The target is an HTH hxlR-type domain-containing protein.

Target sequence: MDDATGDGEHGACDAAVTLAFSVLGKRWNGMILSSLGAGVTTFVGLRRAVSGISDAVLSDRLTELAGAGLAVRTVDPGPPISVSYELTDAGRRLLPVLDDLGAWARDSLTPAGASDDR

Starting minibinder sequence: SPKERIRRFFARVFIMLIRKGDFKGFANVVIFLKNFVPGISPEELIDQLIKTFKDFPEVADFLKKNRDRLVEILKNQ

Predicted complex (target, then binder):
């Protein structure tokens, strides 16, 4: 353990990391973010892309991601009224980070015999 | 190496959460990791984490002590 005790500089970073995992640790949030990054912009499109999520849960997760500054909800008053969702710049910057963390998890946490580190 | 850097990053995050007494935060990181390993059972995930962090006794011992509680949380996701 090289630097377990942070100094004042690391305290703010630790709080930001804790906040990030309180959001990203929730089921489906990674798939929602990936779907937004792939260009899915509608509630119905996201519902279809994220298998197994209910409308109530998807709505709550989009609100939370918007509150975290990772997504933005836009209402066109119409007619007809339309709602779209997009990643913020922060959300777009997060996606390659999630990819790297995910690759590490697959490489490091897959049981022996099922693992393919190649 | 990038792989070793990420492993040490997670060790640091886990140690921080253990020392803060933030069990929910710890569980959220474990849930995050489970999402990236398709088909892994909660039990096997915790066992793989213990193995991965065996050289960080504070993390490994916490995982062993709380194994059943973490497994229950993961099953309820």
């Amino acid at each position: 353990m090289d630097d377990a005790t942070g100094d004042g500089e690391h305290g703010a970073c630790d709080a930001a990391v804790t906040l990030a995992f309180s959001v990203l640790g929730k089921r489906w949030n990674g798939m929602i973010l990936s779907s937004l990054g792939a260009g899915v912009t509608t509630f119905v499109g996201l519902r279809r892309a994220v298998s197994g999520i209910s409308d109530a849960v998807l709505s709550d997760r989009l609100t939370e991601l918007a509150g975290a500054g990772l997504a933005v909800r836009t209402v066109d008053p119409g007619p007809p009224i339309s709602v779209s969702y997009e990643l913020t710049d922060a959300g777009r910057r997060l996606l390659p980070v999630l990819d790297d963390l995910g690759a590490w998890a697959r490489d490091s946490l897959t049981p022996a015999g099922a693992s393919d580190d190649r | 190496s990038p792989k070793e850097r990420i492993r040490r990053f997670f060790a640091r995050v886990f140690i921080m959460l253990i020392r803060k007494g933030d069990f929910k935060g710890f569980a959220n990181v474990v849930i995050f990791l489970k999402n990236f390993v398709p088909g892994i059972s909660p039990e096997e995930l915790i066992d793989q984490l213990i193995k991965t962090f065996k050289d960080f006794p504070e993390v490994a011992d916490f995982l062993k002590k709380n194994r059943d509680r973490l497994v229950e949380i993961l099953k309820n996701q």

All structures and outcomes here are computed predictions, and real binding may differ.

What happens when the binder's methionine 16 is changed to leucine? Predicted binding stays about the same, so the starting design remains the incumbent, the best so far. Both side chains pack from the binder's first helix against the target's Asp14, which suggests that either hydrophobic shape serves here.

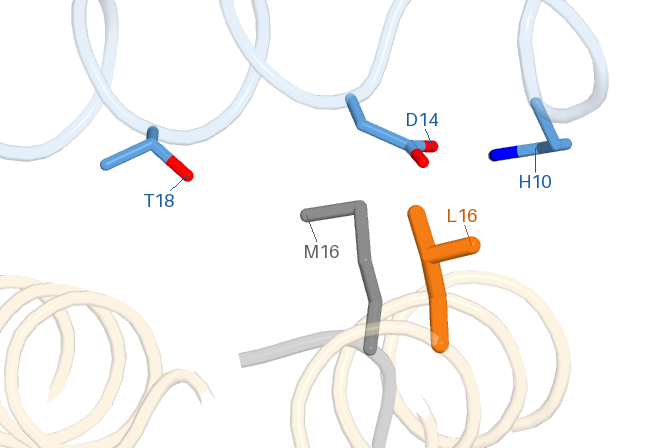
Methionine 16 to leucine, with the old side chain in gray, the new one in orange and the target's His10, Asp14 and Thr18 in blue. Here and below, any dashes link polar atoms that lie close in one sampled model; only those that persist from model to model count as bonds in the text.

How does the design fare with glutamine 48 to lysine, in the binder's third helix? It is level with the incumbent by the score and is set aside. Glutamine rests against the target's Leu109 and Pro111, while lysine keeps only Leu109. The added positive charge finds no salt bridge partner.

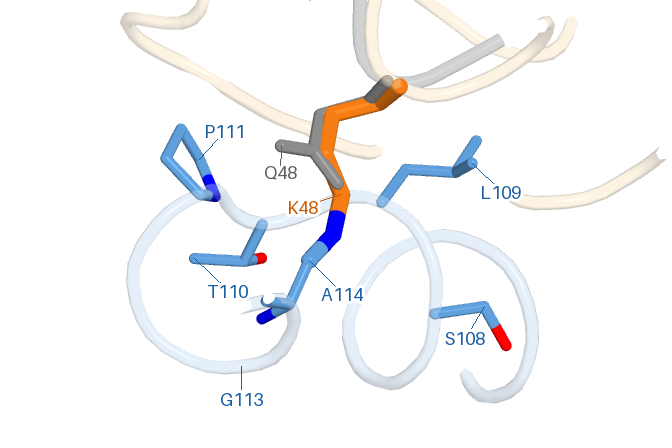
Glutamine 48 to lysine, shown with target residues including Leu109, Thr110 and Pro111.

What does lysine 3 to methionine do in the binder's first helix? Predicted binding hardly moves, and the incumbent stays. Lysine packs on the target's Trp104 and forms a backbone hydrogen bond with it. Methionine keeps the packing without the bond, so that bond seems dispensable in this design.

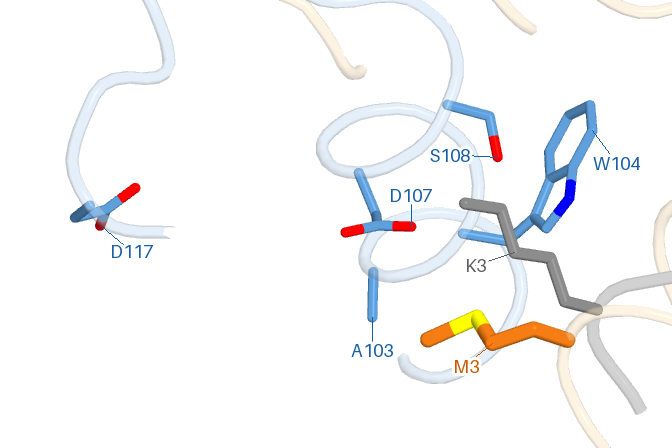
Lysine 3 to methionine, shown with target residues including Trp104, Asp107 and Ser108.

What follows from phenylalanine 36 to glutamine, in the binder's second helix? Predicted binding is stronger, and this design becomes the incumbent. Phenylalanine lies against the target's Gly102. Glutamine keeps that contact, adds Ala105 and makes a backbone hydrogen bond with the target's Arg106. A flexible, polar side chain probably suits this spot better than a rigid ring, although contacts also shift elsewhere: the binder's Asn28 reaches the target's Phe21, and the binder's Leu45 leaves the target's Leu109.

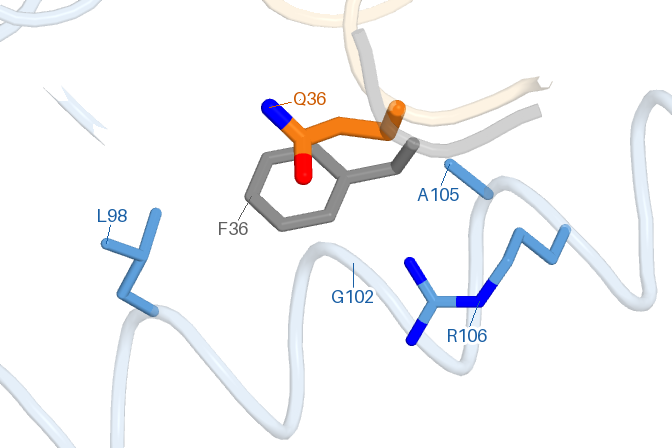
Phenylalanine 36 to glutamine, shown with the target's Leu98, Gly102, Ala105 and Arg106.

How does phenylalanine 10 to leucine compare, in the binder's first helix? The design is inferior by the score and is dropped. Phenylalanine spans the target's Phe21, Leu101 and Trp104, whereas leucine reaches only the latter two. Leucine is still hydrophobic, so the likely cost is the lost reach and ring-to-ring packing with Phe21.

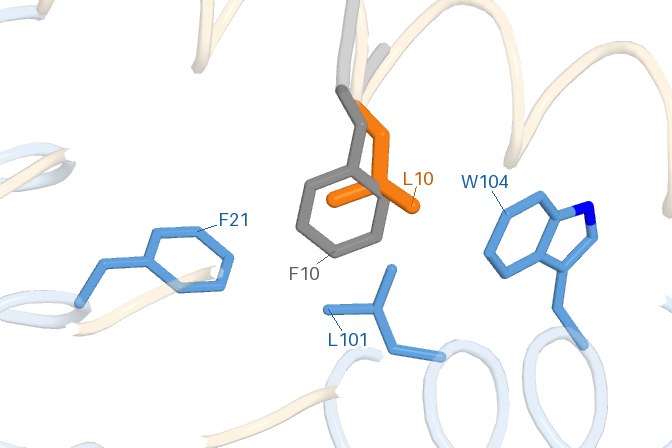
Phenylalanine 10 to leucine, shown with the target's Phe21, Leu101 and Trp104.

What is the effect of leucine 33 to alanine, in the binder's second helix? Predicted binding is much weaker, and the mutation is discarded. Leucine nestles against the target's Trp104 and Leu109, but alanine only grazes Ala105 and Leu109. Its lone methyl group probably leaves a hydrophobic gap. The neighboring binder residue Phe32 also loses touch with the target's Leu24.

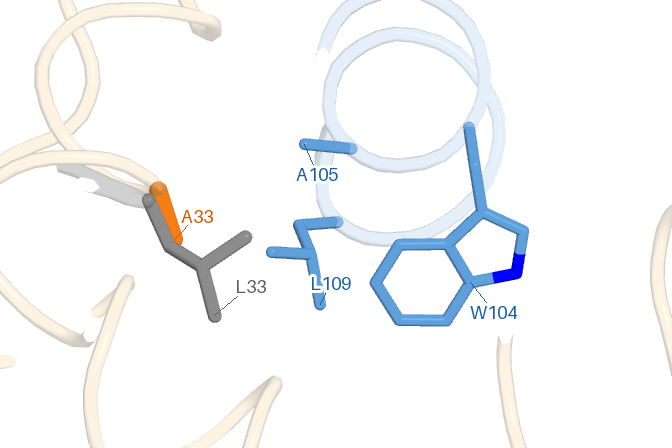
Leucine 33 to alanine, shown with the target's Trp104, Ala105 and Leu109.

Where does lysine 3 to histidine leave the design? It ties with the incumbent by the score and is not adopted. In the incumbent, the binder's Lys3 has a backbone hydrogen bond with the target's Trp104 and a salt bridge with Asp107. Histidine retains the backbone bond, packs on Trp104 and hydrogen bonds to Asp107, apparently an even trade.

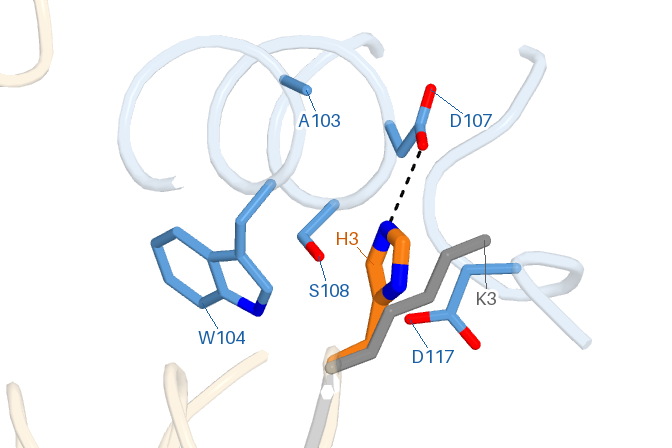
Lysine 3 to histidine, shown with target residues including Trp104, Asp107 and Ser108.

And what of the binder's leucine 33 to arginine? This design is far inferior by the score, so leucine stays. The prediction yields no reliable placement, leaving no new contacts to compare with leucine's packing on the target's Trp104 and Leu109. A long, charged side chain is plausibly a poor fit for so nonpolar a site. Together with alanine, this points to a need for both bulk and hydrophobicity.

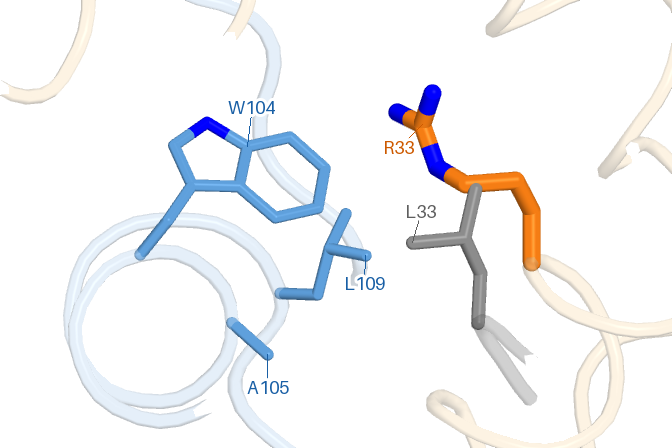
Leucine 33 to arginine, shown with the target's Trp104, Ala105 and Leu109.

What comes of threonine 52 to valine, in the binder's third helix? Predicted binding is essentially unchanged, and threonine is retained. The two side chains have nearly the same shape and both lean on the target's Trp104, so threonine's hydroxyl group seems to matter little.

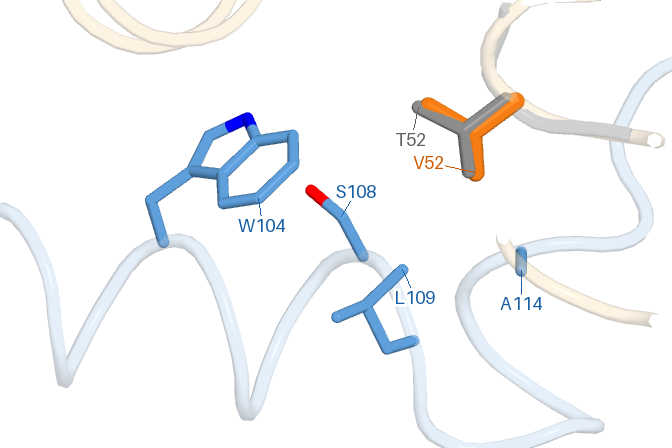
Threonine 52 to valine, shown with target residues including Trp104, Ser108 and Leu109.

How does leucine 17 to phenylalanine turn out, in the binder's first helix? The design is superior by the score and takes over as the incumbent, with Gln36 still in place. Leucine only brushes the target's Thr18, while the larger ring settles against it. Nearby, the binder's Val13 gains the target's Phe21, and the binder's Met16 gains the target's Val17. The benefit probably comes from closer packing along this whole stretch of helix.

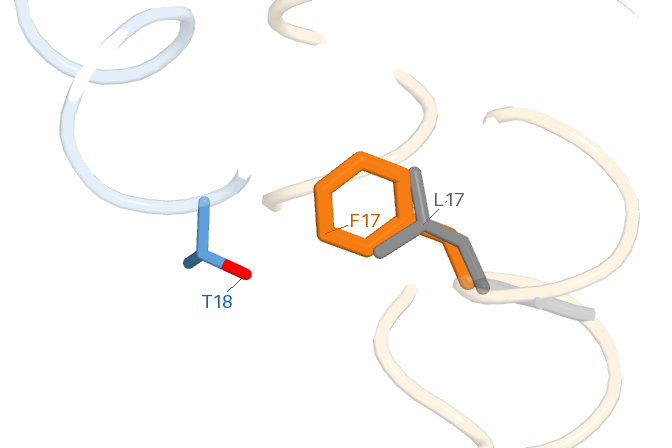
Leucine 17 to phenylalanine, shown with the target's Thr18.

What about valine 71 to isoleucine, in the binder's fourth helix? Predicted binding holds steady, and the incumbent stands. Neither residue makes a lasting contact with the target, so the extra carbon appears to add nothing to the interface.

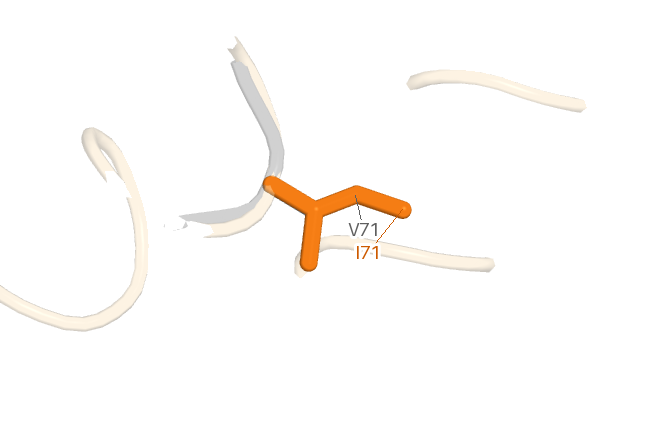
Valine 71 to isoleucine, with no target residue near enough to be drawn.

What results from glutamate 44 to serine, in the binder's third helix? The design is comparable by the score and is not carried forward. Glutamate packs on a target loop at Pro111, and serine meets Ala112 instead. Elsewhere, the binder's Gln48 gains a hydrogen bond to the backbone of the target's Thr110, while the salt bridge from the binder's Lys3 to the target's Asp107 disappears. Such gains and losses may cancel.

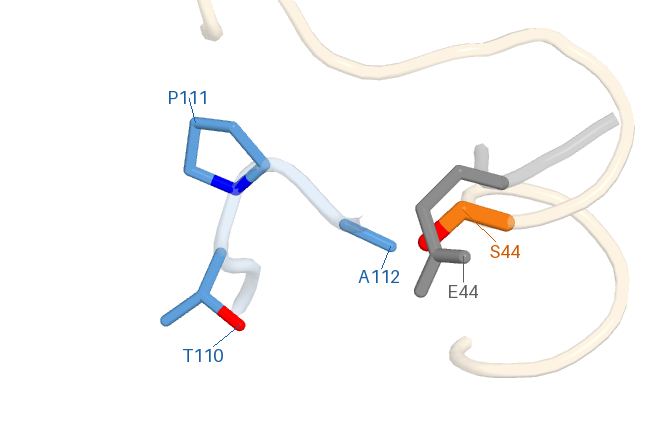
Glutamate 44 to serine, shown with the target's Thr110, Pro111 and Ala112.

How does the design respond to arginine 19 to lysine, in the binder's first helix? There is no clear change in predicted binding, so arginine remains. The mutation preserves the positive charge, and neither side chain engages the target consistently.

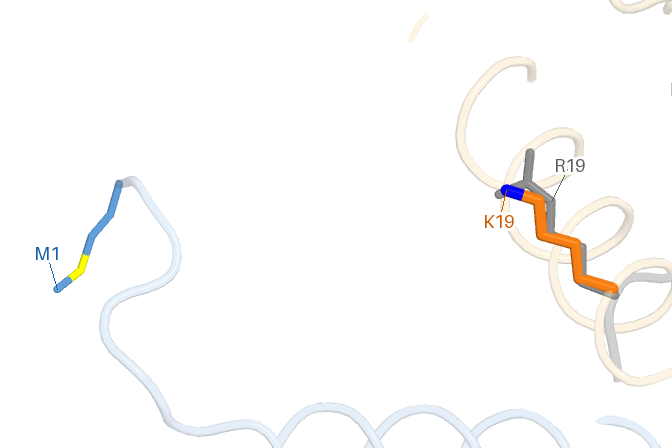
Arginine 19 to lysine, shown with the target's Met1.

What does asparagine 28 to valine bring to the binder's second helix? Predicted binding is far weaker, and the incumbent is kept. Both residues pack on the target's Phe21 and Ser22, and the only contact lost is between the binder's Val13 and the target's Phe21. That hardly explains so large a drop. Valine may fit poorly because it is nonpolar or because it branches next to the backbone.

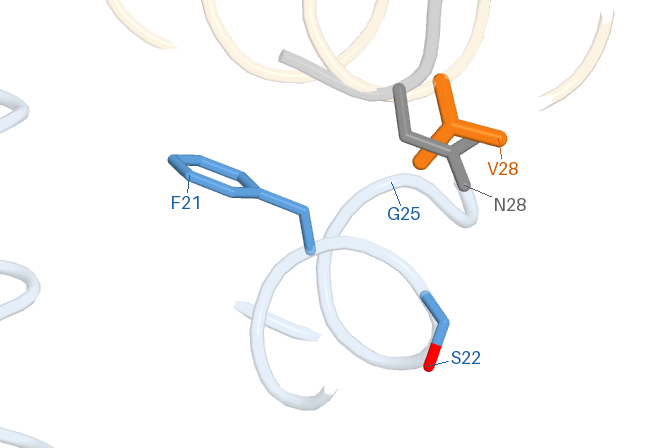
Asparagine 28 to valine, shown with the target's Phe21, Ser22 and Gly25.

How does the binder's asparagine 28 to aspartate fare? It is on a par with the incumbent by the score and does not replace it. Aspartate keeps the target's Phe21 but lets go of Ser22. Since valine keeps both and does much worse, the small, polar form shared by asparagine and aspartate seems to count for more than touching Ser22.

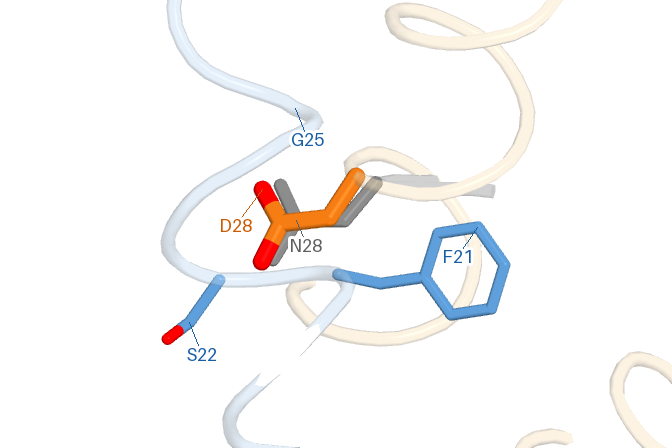
Asparagine 28 to aspartate, shown with the target's Phe21, Ser22 and Gly25.

What happens with the binder's glutamate 44 to glutamine? Predicted binding is much as before, and glutamate stays. Glutamine packs on the target's Pro111 just as glutamate does. With serine also tolerated, this position appears to need neither a negative charge nor a long side chain.

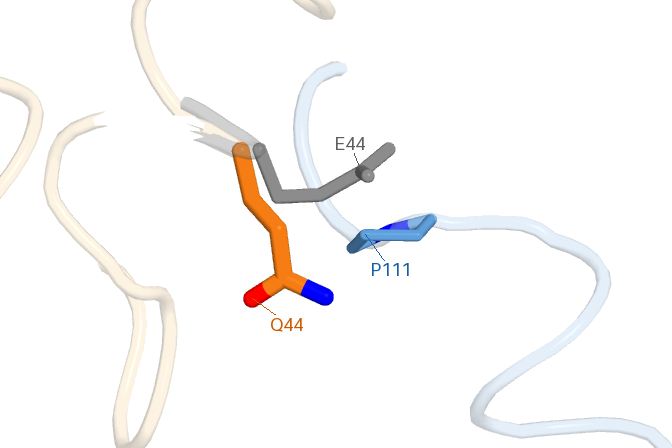
Glutamate 44 to glutamine, shown with the target's Pro111.

The best design overall carries two mutations, phenylalanine 36 to glutamine and leucine 17 to phenylalanine. Its predicted binding is stronger than that of the starting design, and its interface is modelled with confidence.

Its sequence: SPKERIRRFFARVFIMFIRKGDFKGFANVVIFLKNQVPGISPEELIDQLIKTFKDFPEVADFLKKNRDRLVEILKNQ

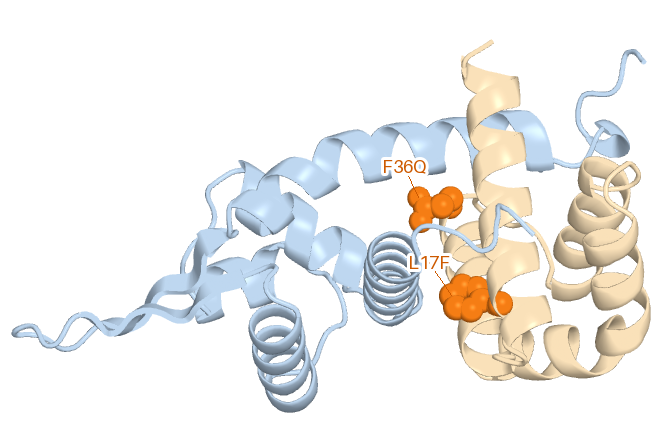
The whole final complex, with the target in pale blue, the binder in pale orange and the mutated side chains Phe17 and Gln36 as orange spheres.

For this target, the predictions favor a binder that covers the hydrophobic surface formed by Phe21, Leu101, Trp104 and Leu109. The binder's Phe10 and Leu33 are central: position 10 does better with a ring that reaches the target's Phe21, and position 33 with a sizable nonpolar side chain between the target's Trp104 and Leu109. The binder's Phe9 and Phe32 pack on the same surface, though neither is varied here.

Around that core, the predictions favor an aromatic ring at binder position 17 against the target's Thr18, glutamine at binder position 36 for a backbone hydrogen bond with the target's Arg106, and a small polar residue, asparagine or aspartate, at binder position 28. Binder positions 3, 16, 44, 48 and 52 touch the target but tolerate the substitutions tried, as do 19 and 71, which lack stable contacts. The changes to avoid, by these predictions, are leucine at binder position 10 and, above all, alanine or arginine at 33 and valine at 28.